Biochemist: What is the target, and where does the antibody sit on it?

Structural biologist: It is a core-binding (CB) domain-containing protein, possibly just one domain of it. The antibody Fv is modelled on a largely helical surface bearing arginines and aromatic residues, with loops alongside. All structures and outcomes here are computed, so experiments might show something different.

Biochemist: The target sequence is: MALSYNVRFWEIRERAGRRKPFMVRRWTVSGLEKSESFMTVGLADSRRSKLMTAARDGQPFDEETGLPASELRTLKQRTTWYDLAHEYIDDRWARTPGNTRRTLADALATITPALMRPGATYAEPRVLRRALYSWAFNKNAWEQEPADDWQHALDWIKHNSLPVSSLAEVDVLRRALDALSRKLDGKPASAKTARRKRAAFNEALNTVVE

The starting Fv, numbered sequentially along each chain, is: VH: EVKLHQSGAELVNPGASVKISCKAPGYPFKDDVVEWVKQRPGHGLEWIGEIDLNWNNGNYNEKFKDKATFTADTSSNTAYMQLSSLTSDDSAVYYCAKMNLRYWGQGTTVTVSS VL: DIELTQSPSSMYASLGERVTITCKASQDINQYLNWFQQKPGKSPKTLIYHSSTLMDGVPSRFSGSGSGQDYSLIISSLEFEDMGIYYCLQTNSFLVTFGGGTKLELK

Predicted starting complex, target first:
């Protein structure tokens, strides 16, 4: 992520014949030009004013996205644990050996149900576990859509997974670690198994810390 | 309705092994889990475990971990359970099931002669 | 392990009668309970999952209810084809467990 304080704003540009003819254009010294298009000049003016306020308040802008730092923080705060875990699998799959892939999927499928909104309980927790383990954290399965009942469970977890920012709370981390210390039958996992799953969890978290 | 078709009845000697198949014609197993259940007359039903077809990896009831071995052939949409070191206690009807035990195969009777 | 105790173990009932079969769990199973029917020599047929959700194609005379540890299967008006053995099972835990069954016979 490369941030710049050198931001220039242009007058709103109208492009005839477009569905969204009014464009807000942003410029950074070291980045590519960025723009957003709007249905009306009023919407474009409102967006441009917000961006100019961010610059006037001293915020740096991201050179890749063109967004001010405050908006980037807001987007990262809305990212859920499930989104992070899924992206981590996508990023690491090709260089991860087969046994490690299975161990990683198992660890993430164990931790993800433990990192849900308070009081959120899926109707069929075994189906949720299967959808996570067999599809969500197995990139080889992504070539096909999940079965209908797995898709239902995956949609549910997308709406109920905690924001990644919540993982800074000690109580949330304790729930995660407690979940990783147990076997599928609820009995304590061996020390070796618990350490292995904790290592996978820690590695996934490290991909987010910047 | 999902239809699961299992292999036929088996009469086997003590100490032998048997392999039971479970096929869902026209329904791919690749994105699915197949479960296995044992039913003995007068002893009720017992969950043996499951095989994850996407990982080709089984998760077992601890009671059966040294008795049953799950495998699958995704190209033929067939799951298998092998029972080893058979004794008279293994004489039972064995079912495969899918979708959290909502759909069941017709059952495979295994009889261990003594 | 979570134990499921069905009551009664067997019963006789007349056509048109309302039948209630119960399943009691050794701990809270959060409505993760299925009911299935098995006729002699036949495979299990699921009737209800998640305590009260009727499987497609199952007659509306079947219903389920319950929460916590206590669950019921109800047949509002018994028909001849309803004879057989009824089982509950729980999926609250990784280890699936089954009730002992309730044999339903025509009076």
């Amino acid at each position: 992520m490369a941030l710049s304080y050198n931001v220039r704003f242009w007058e709103i540009r109208e492009r005839a014949g477009r569905r969204k003819p009014f464009m807000v254009r942003r410029w950074t010294v070291s980045g590519l030009e960025k723009s957003e298009s709007f249905m009306t000049v009023g919407l474009a003016d409102s967006r441009r004013s917000k961006l100019m306020t961010a610059a006037r308040d001293g915020q740096p802008f991201d050179e890749e996205t063109g967004l001010p730092a405050s908006e980037l923080r807001t987007l990262k705060q809305r990212t859920t644990w499930y989104d992070l875990a899924h992206e981590y699998i996508d990023d690491r799959w090709a260089r991860t050996p087969g046994n490690t892939r299975r161990t990683l999927a198992d660890a993430l499928a164990t931790i993800t149900p433990a990192l849900m909104r308070p009081g959120a309980t899926y109707a069929e927790p075994r189906v949720l576990r299967r959808a996570l383990y067999s599809w969500a954290f197995n990139k080889n399965a992504w070539e096909q859509e999940p079965a209908d009942d797995w898709q239902h469970a995956l949609d549910w977890i997308k709406h109920n997974s905690l924001p990644v920012s919540s993982l800074a709370e000690v109580d949330v981390l304790r729930r995660a670690l407690d979940a990783l210390s147990r076997k599928l039958d609820g009995k304590p996992a061996s020390a070796k198994t618990a350490r292995r799953k904790r290592a996978a969890f820690n590695e996934a978290l490290n991909t987010v810390v910047e | 309705e999902v239809k699961l078709h299992q292999s036929g009845a088996e009469l086997v000697n003590p100490g032998a092994s048997v392999k039971i198949s479970c096929k869902a014609p026209g329904y791919p197993f690749k994105d699915d889990v197949v479960e296995w259940v044992k039913q003995r007359p007068g002893h009720g039903l017992e969950w043996i475990g499951e095989i994850d077809l996407n990982w080709n990896n089984g998760n077992y009831n601890e009671k059966f971990k040294d008795k049953a071995t799950f495998t699958a052939d995704t190209s033929s949409n067939t799951a298998y359970m092998q029972l080893s070191s058979l004794t008279s206690d293994d004489s039972a009807v064995y079912y495969c099931a899918k979708m959290n035990l909502r759909y069941w195969g017709q059952g495979t009777t295994v009889t261990v002669s003594s | 392990d979570i134990e499921l105790t069905q009551s009664p173990s067997s019963m006789y009932a007349s056509l048109g009668e309302r039948v209630t079969i119960t399943c009691k769990a050794s701990q809270d199973i959060n409505q993760y309970l299925n009911w299935f029917q098995q006729k002699p020599g036949k495979s299990p047929k699921t009737l209800i999952y998640h305590s009260s959700t009727l499987m497609d194609g199952v007659p509306s005379r079947f219903s389920g209810s319950g929460s916590g540890q206590d669950y019921s299967l109800i047949i509002s008006s018994l028909e001849f084809e309803d004879m057989g053995i009824y089982y509950c099972l729980q999926t609250n835990s990784f280890l699936v467990t089954f009730g002992g069954g309730t044999k339903l016979e025509l009076k």

Call the best design at each point the parent. Does heavy D52H weaken the interaction?

Structural biologist: No, the predicted interaction tightens, and this mutant becomes the parent. In CDR-H2, histidine keeps the aspartate's packing against target Tyr133 and hydrogen bond to Ser134, and also rests against target Arg130. The broader ring may fill this spot better, though new contacts from heavy Lys30 and Asp32 could contribute.

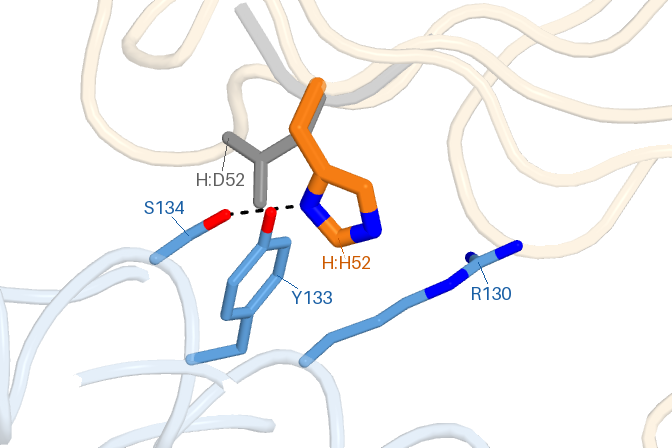
Heavy D52H, with the old side chain gray, the new one orange, and target Arg130, Tyr133 and Ser134 blue. In every panel, a dashed line is a polar contact in that particular model; a bond that most other predictions lack is treated as absent in the text.

Biochemist: Give a verdict on heavy N57H: tighter, looser or the same?

Structural biologist: About the same in the prediction, so the parent stays. Both side chains lie against target Arg102 and hydrogen-bond to it. Histidine loses the bond to target Tyr133, apparently at little cost.

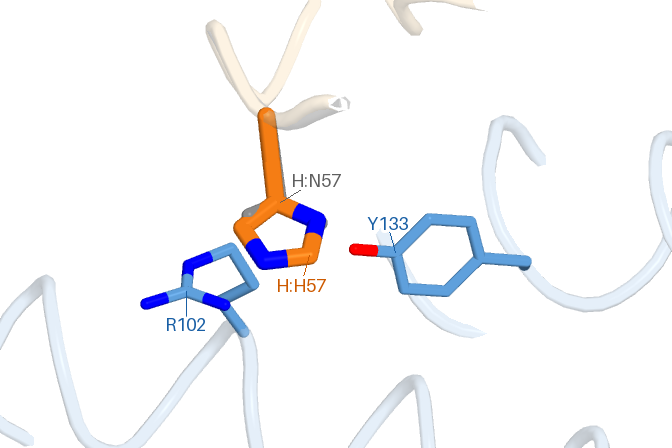
Heavy N57H beside target Arg102 and Tyr133.

Biochemist: Would light F94L hurt the antibody's grip?

Structural biologist: Yes, it is expected to weaken binding. This CDR-L3 phenylalanine covers target Leu184 and Asp185, whereas leucine meets Leu184 and Arg126 and leaves Asp185. A flat ring may suit that loop better than a branched chain.

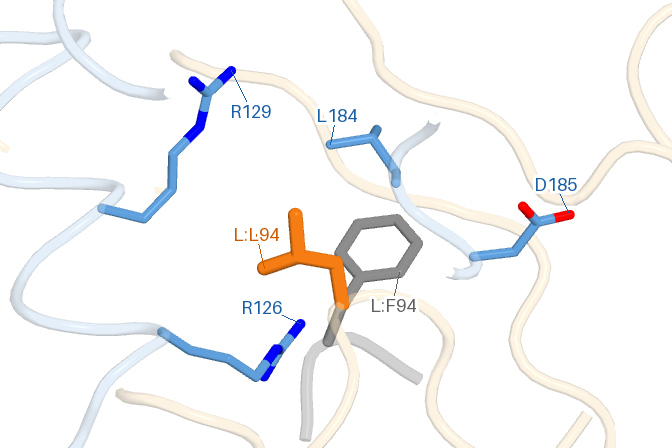
Light F94L with target Arg126, Leu184 and Asp185.

Biochemist: In what direction, if any, would light V96A move binding?

Structural biologist: Upward, by prediction, and the edit is carried forward. Either residue only grazes target Arg126, and heavy Glu50 loses its salt bridge to that arginine. The contacts don't explain the gain, though a smaller side chain might ease crowding.

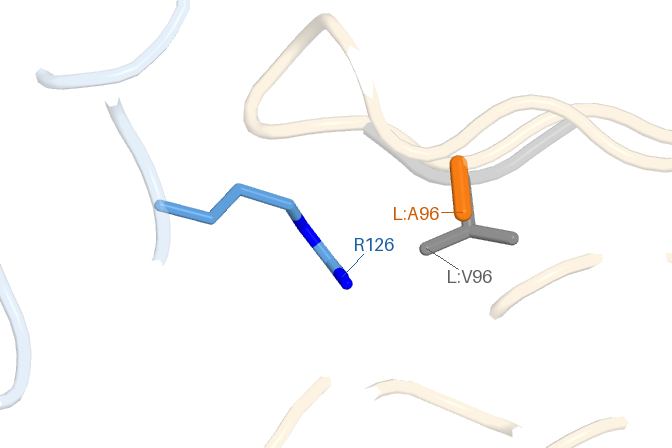
Light V96A near target Arg126.

Biochemist: Characterise the outcome of heavy N57G.

Structural biologist: Impaired binding, as modelled. Glycine gives up the hydrogen bond to target Tyr133 and most of the contact with Arg102. Since histidine also loses that bond without harm, lost packing or a more flexible loop is the likelier cause.

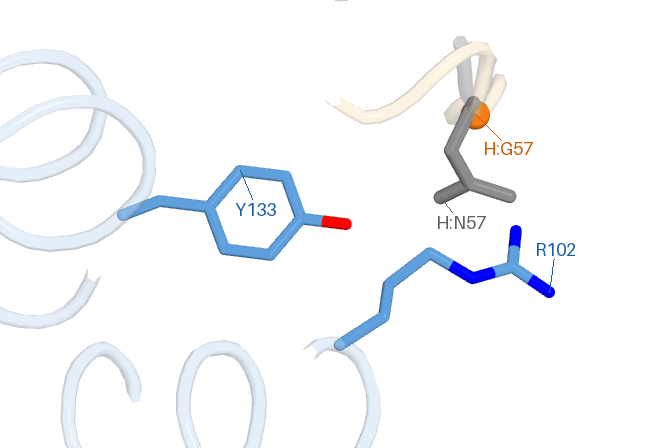
Heavy N57G with target Arg102 and Tyr133.

Biochemist: Does heavy W55G weaken the interaction?

Structural biologist: Yes, the predicted loss is large. This CDR-H2 tryptophan nestles among target Trp93, Arg101, Arg102, Ala105, Tyr133 and Asn138, and hydrogen-bonds to the Tyr133 backbone. With glycine, the antibody cannot be placed reliably, suggesting that the indole anchors the interface.

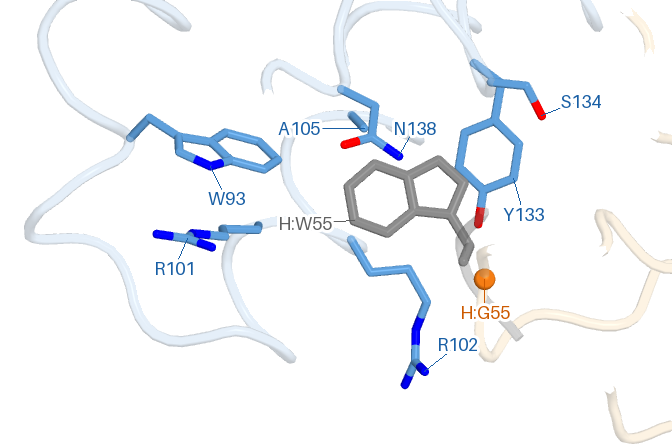
Heavy W55G laid onto the parent's pose, among target Trp93, Arg101, Arg102, Ala105, Tyr133 and Asn138.

Biochemist: Is light Y32V tighter, looser or the same?

Structural biologist: Tighter in the model, making it the new parent. The CDR-L1 tyrosine lies against target Ala123 and Glu124 and bonds to the Ala123 backbone, while valine hardly reaches that stretch. However, light His50 now meets target Glu124, and heavy Asp31 hydrogen-bonds to target Trp150. Removing the ring may let the antibody settle better.

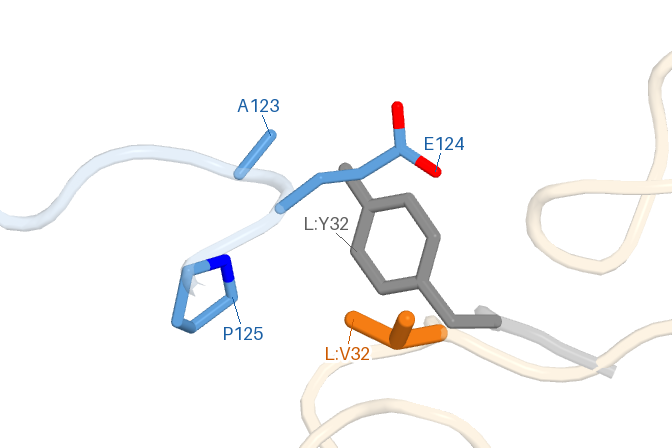
Light Y32V beside target Ala123, Glu124 and Pro125.

Biochemist: Would light A96Q hurt the grip?

Structural biologist: Yes, computed binding weakens, so alanine stays. Glutamine presses against target Arg126 and the heavy Glu50 salt bridge returns, but light Thr91 loses contact with that arginine and heavy Asp31 loses its bond to target Trp150. With alanine ahead of both valine and glutamine, this position seems to need a small residue.

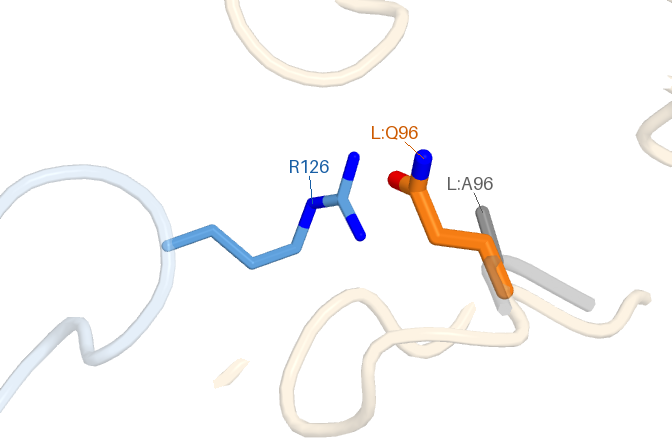
Light A96Q next to target Arg126.

Biochemist: Which way, if any, would light F94G move binding?

Structural biologist: Downward, the prediction says. Glycine makes a backbone hydrogen bond with target Leu184, but sacrifices the packing on Leu184 and Asp185 and a backbone bond to target Arg126. Some heavy-chain contacts go too. As with leucine, the missing ring is a plausible cause.

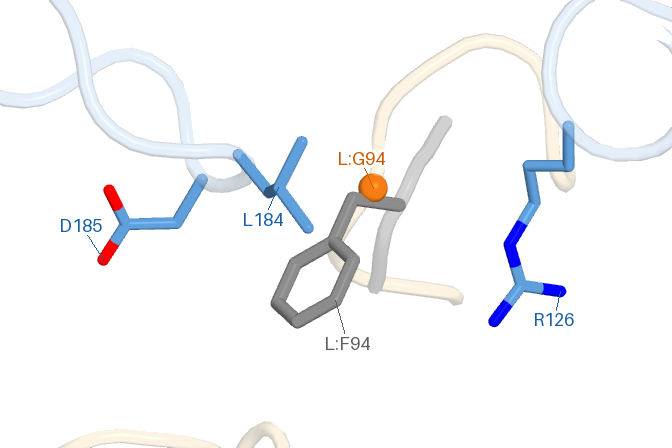
Light F94G with target Arg126, Leu184 and Asp185.

Biochemist: How would you characterise heavy W55Y?

Structural biologist: Predicted binding is impaired. Tyrosine packs against the same target residues as tryptophan, but bonds to the backbone of target Phe137 instead of Tyr133, and the heavy Asp31 bond to target Trp150 disappears. The smaller ring probably fills the pocket less well.

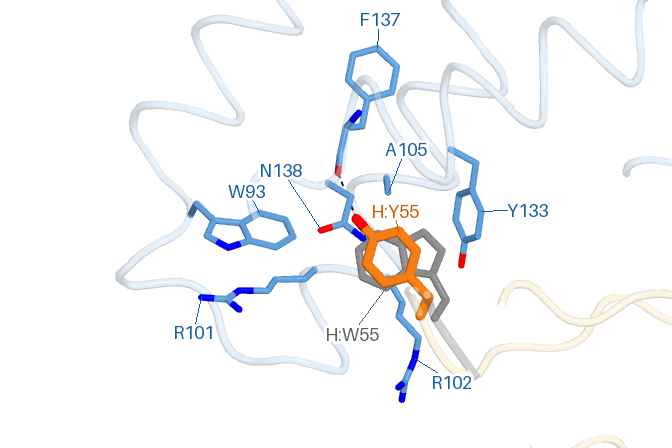
Heavy W55Y among target Trp93, Arg102, Tyr133, Phe137 and Asn138.

Biochemist: Does heavy N59F weaken the interaction?

Structural biologist: No, the modelled interaction is essentially unaffected, and the parent stands. This CDR-H2 asparagine touches target Leu184, and phenylalanine extends to Asp106 and Tyr133 as well. Heavy Glu62 gains a salt bridge to target Lys183, while heavy Asp31 loses its hydrogen bond. The changes may cancel.

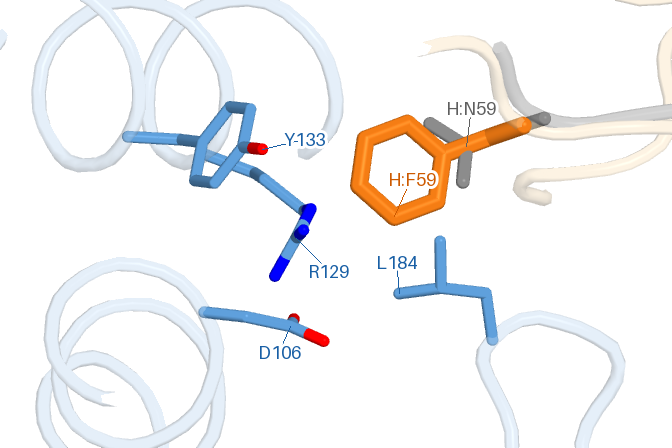
Heavy N59F with target Asp106, Tyr133 and Leu184.

Biochemist: What is your verdict on light F94W?

Structural biologist: About the same predicted binding, so phenylalanine remains. Tryptophan preserves the packing against target Leu184 and Asp185 and the backbone bond to Arg126. Set beside leucine and glycine, that points to an aromatic preference.

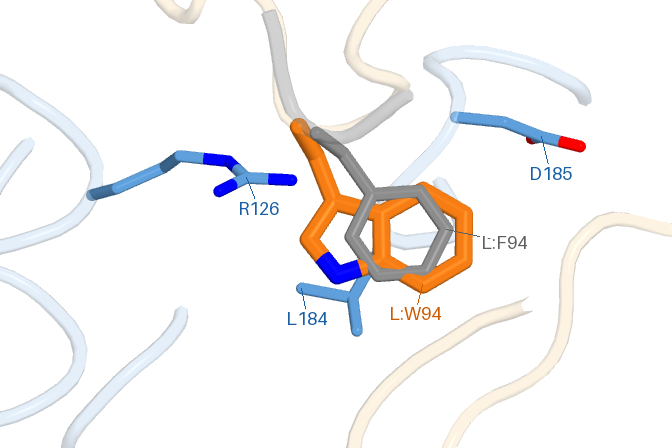
Light F94W beside target Arg126, Leu184 and Asp185.

Biochemist: Would heavy N57D hurt the grip?

Structural biologist: No, binding is expected to hold steady, and the parent is kept. Aspartate retains the contacts with target Arg102 and Tyr133 and adds a salt bridge to Arg102, while heavy Asp31 again loses its bond. The cost of stripping water from a charge may offset the new pairing.

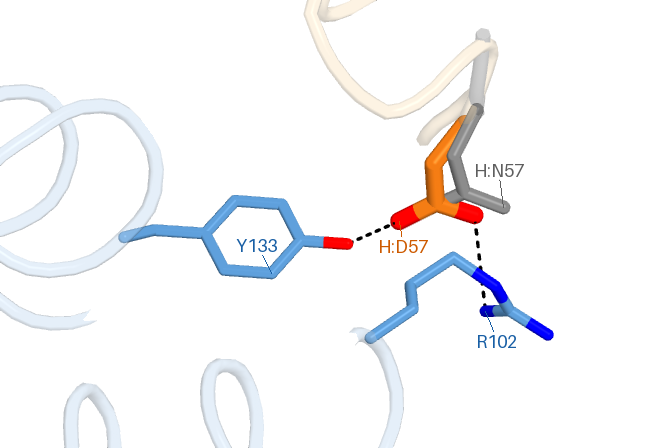
Heavy N57D near target Arg102 and Tyr133.

Biochemist: In what direction, if any, does light N92Y take binding?

Structural biologist: It stays put in the model, so the edit is not adopted. Tyrosine in CDR-L3 rests on target Pro125, which asparagine only brushes. Light Asn30, light Val32 and heavy Asn100 gain contacts and heavy Asp31 loses its bond, with no clear net benefit.

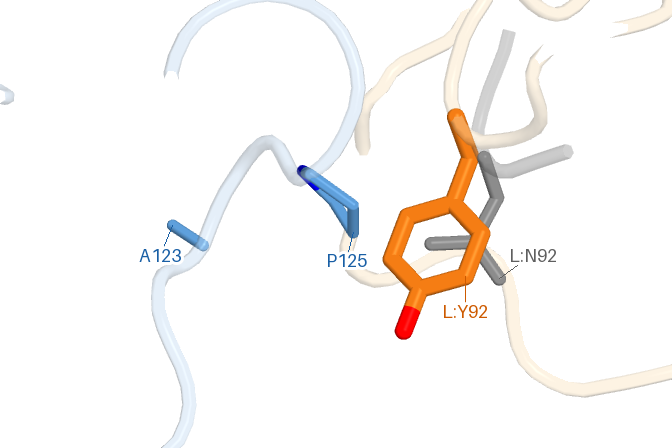
Light N92Y with target Ala123 and Pro125.

Biochemist: Characterise the outcome of light N30D.

Structural biologist: Essentially unchanged computed binding, and an unchanged parent. The CDR-L1 asparagine skims target Tyr122 and Ala123, and aspartate skims Thr121. The position is probably too peripheral for this charge to matter much.

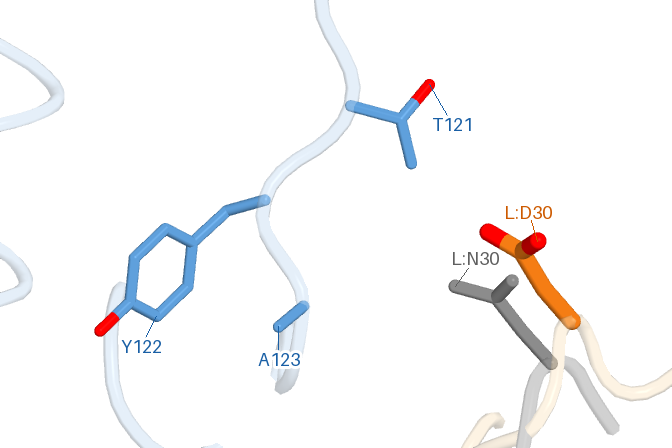
Light N30D near target Thr121, Tyr122 and Ala123.

Biochemist: Does heavy L101K weaken the interaction?

Structural biologist: Yes, it is predicted to. The CDR-H3 leucine scarcely meets target Arg126, and lysine makes only glancing contact with target Ala147 and Asp149. The pose shifts, and heavy Asp31, Asp32 and Asn59 lose contacts. Leucine may support the loop's shape in a way a charged residue cannot.

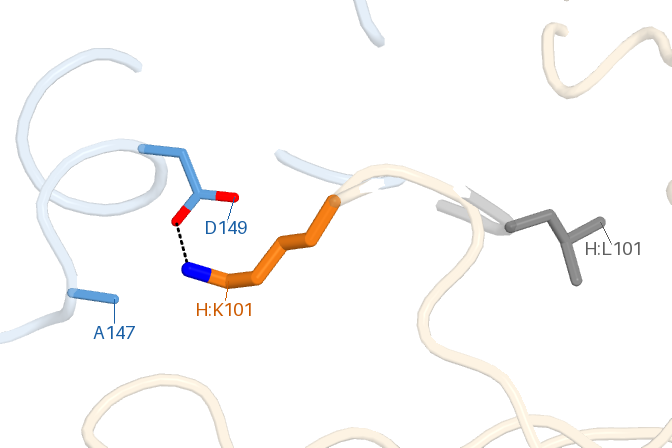
Heavy L101K, with the parent laid onto the new pose, near target Ala147 and Asp149.

Biochemist: Which design is best overall?

Structural biologist: Heavy D52H + light V96A + light Y32V. It is predicted to bind far better than the starting Fv, with a confidently modelled interface. Its sequence is: VH: EVKLHQSGAELVNPGASVKISCKAPGYPFKDDVVEWVKQRPGHGLEWIGEIHLNWNNGNYNEKFKDKATFTADTSSNTAYMQLSSLTSDDSAVYYCAKMNLRYWGQGTTVTVSS VL: DIELTQSPSSMYASLGERVTITCKASQDINQVLNWFQQKPGKSPKTLIYHSSTLMDGVPSRFSGSGSGQDYSLIISSLEFEDMGIYYCLQTNSFLATFGGGTKLELK

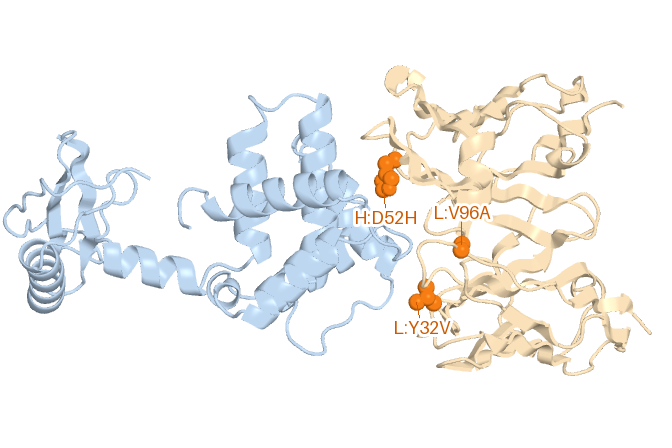
The final complex, with the target pale blue, the antibody pale orange, and the side chains changed by heavy D52H + light V96A + light Y32V as orange spheres.

Biochemist: So what does this target want from a binder?

Structural biologist: Above all, the predictions favor tryptophan at heavy 55, in the pocket around target Tyr133. They also favor an aromatic ring at light 94 over target Leu184 and Asp185, histidine at heavy 52 against target Arg130, and a side chain at heavy 57 that reaches target Arg102. Around these, heavy Glu35 pairs with target Arg126 and Arg130, heavy Glu50 with target Arg130, and heavy Arg102 with target Asp149, though no mutant changes those antibody residues.

Smaller residues are favored at two places: alanine at light 96 and valine at light 32. The predictions argue against shrinking the aromatic anchors, or placing glycine at heavy 57 or lysine at heavy 101. Extra bulk at heavy 59 or light 92, or an added negative charge at heavy 57 or light 30, brings no clear predicted gain.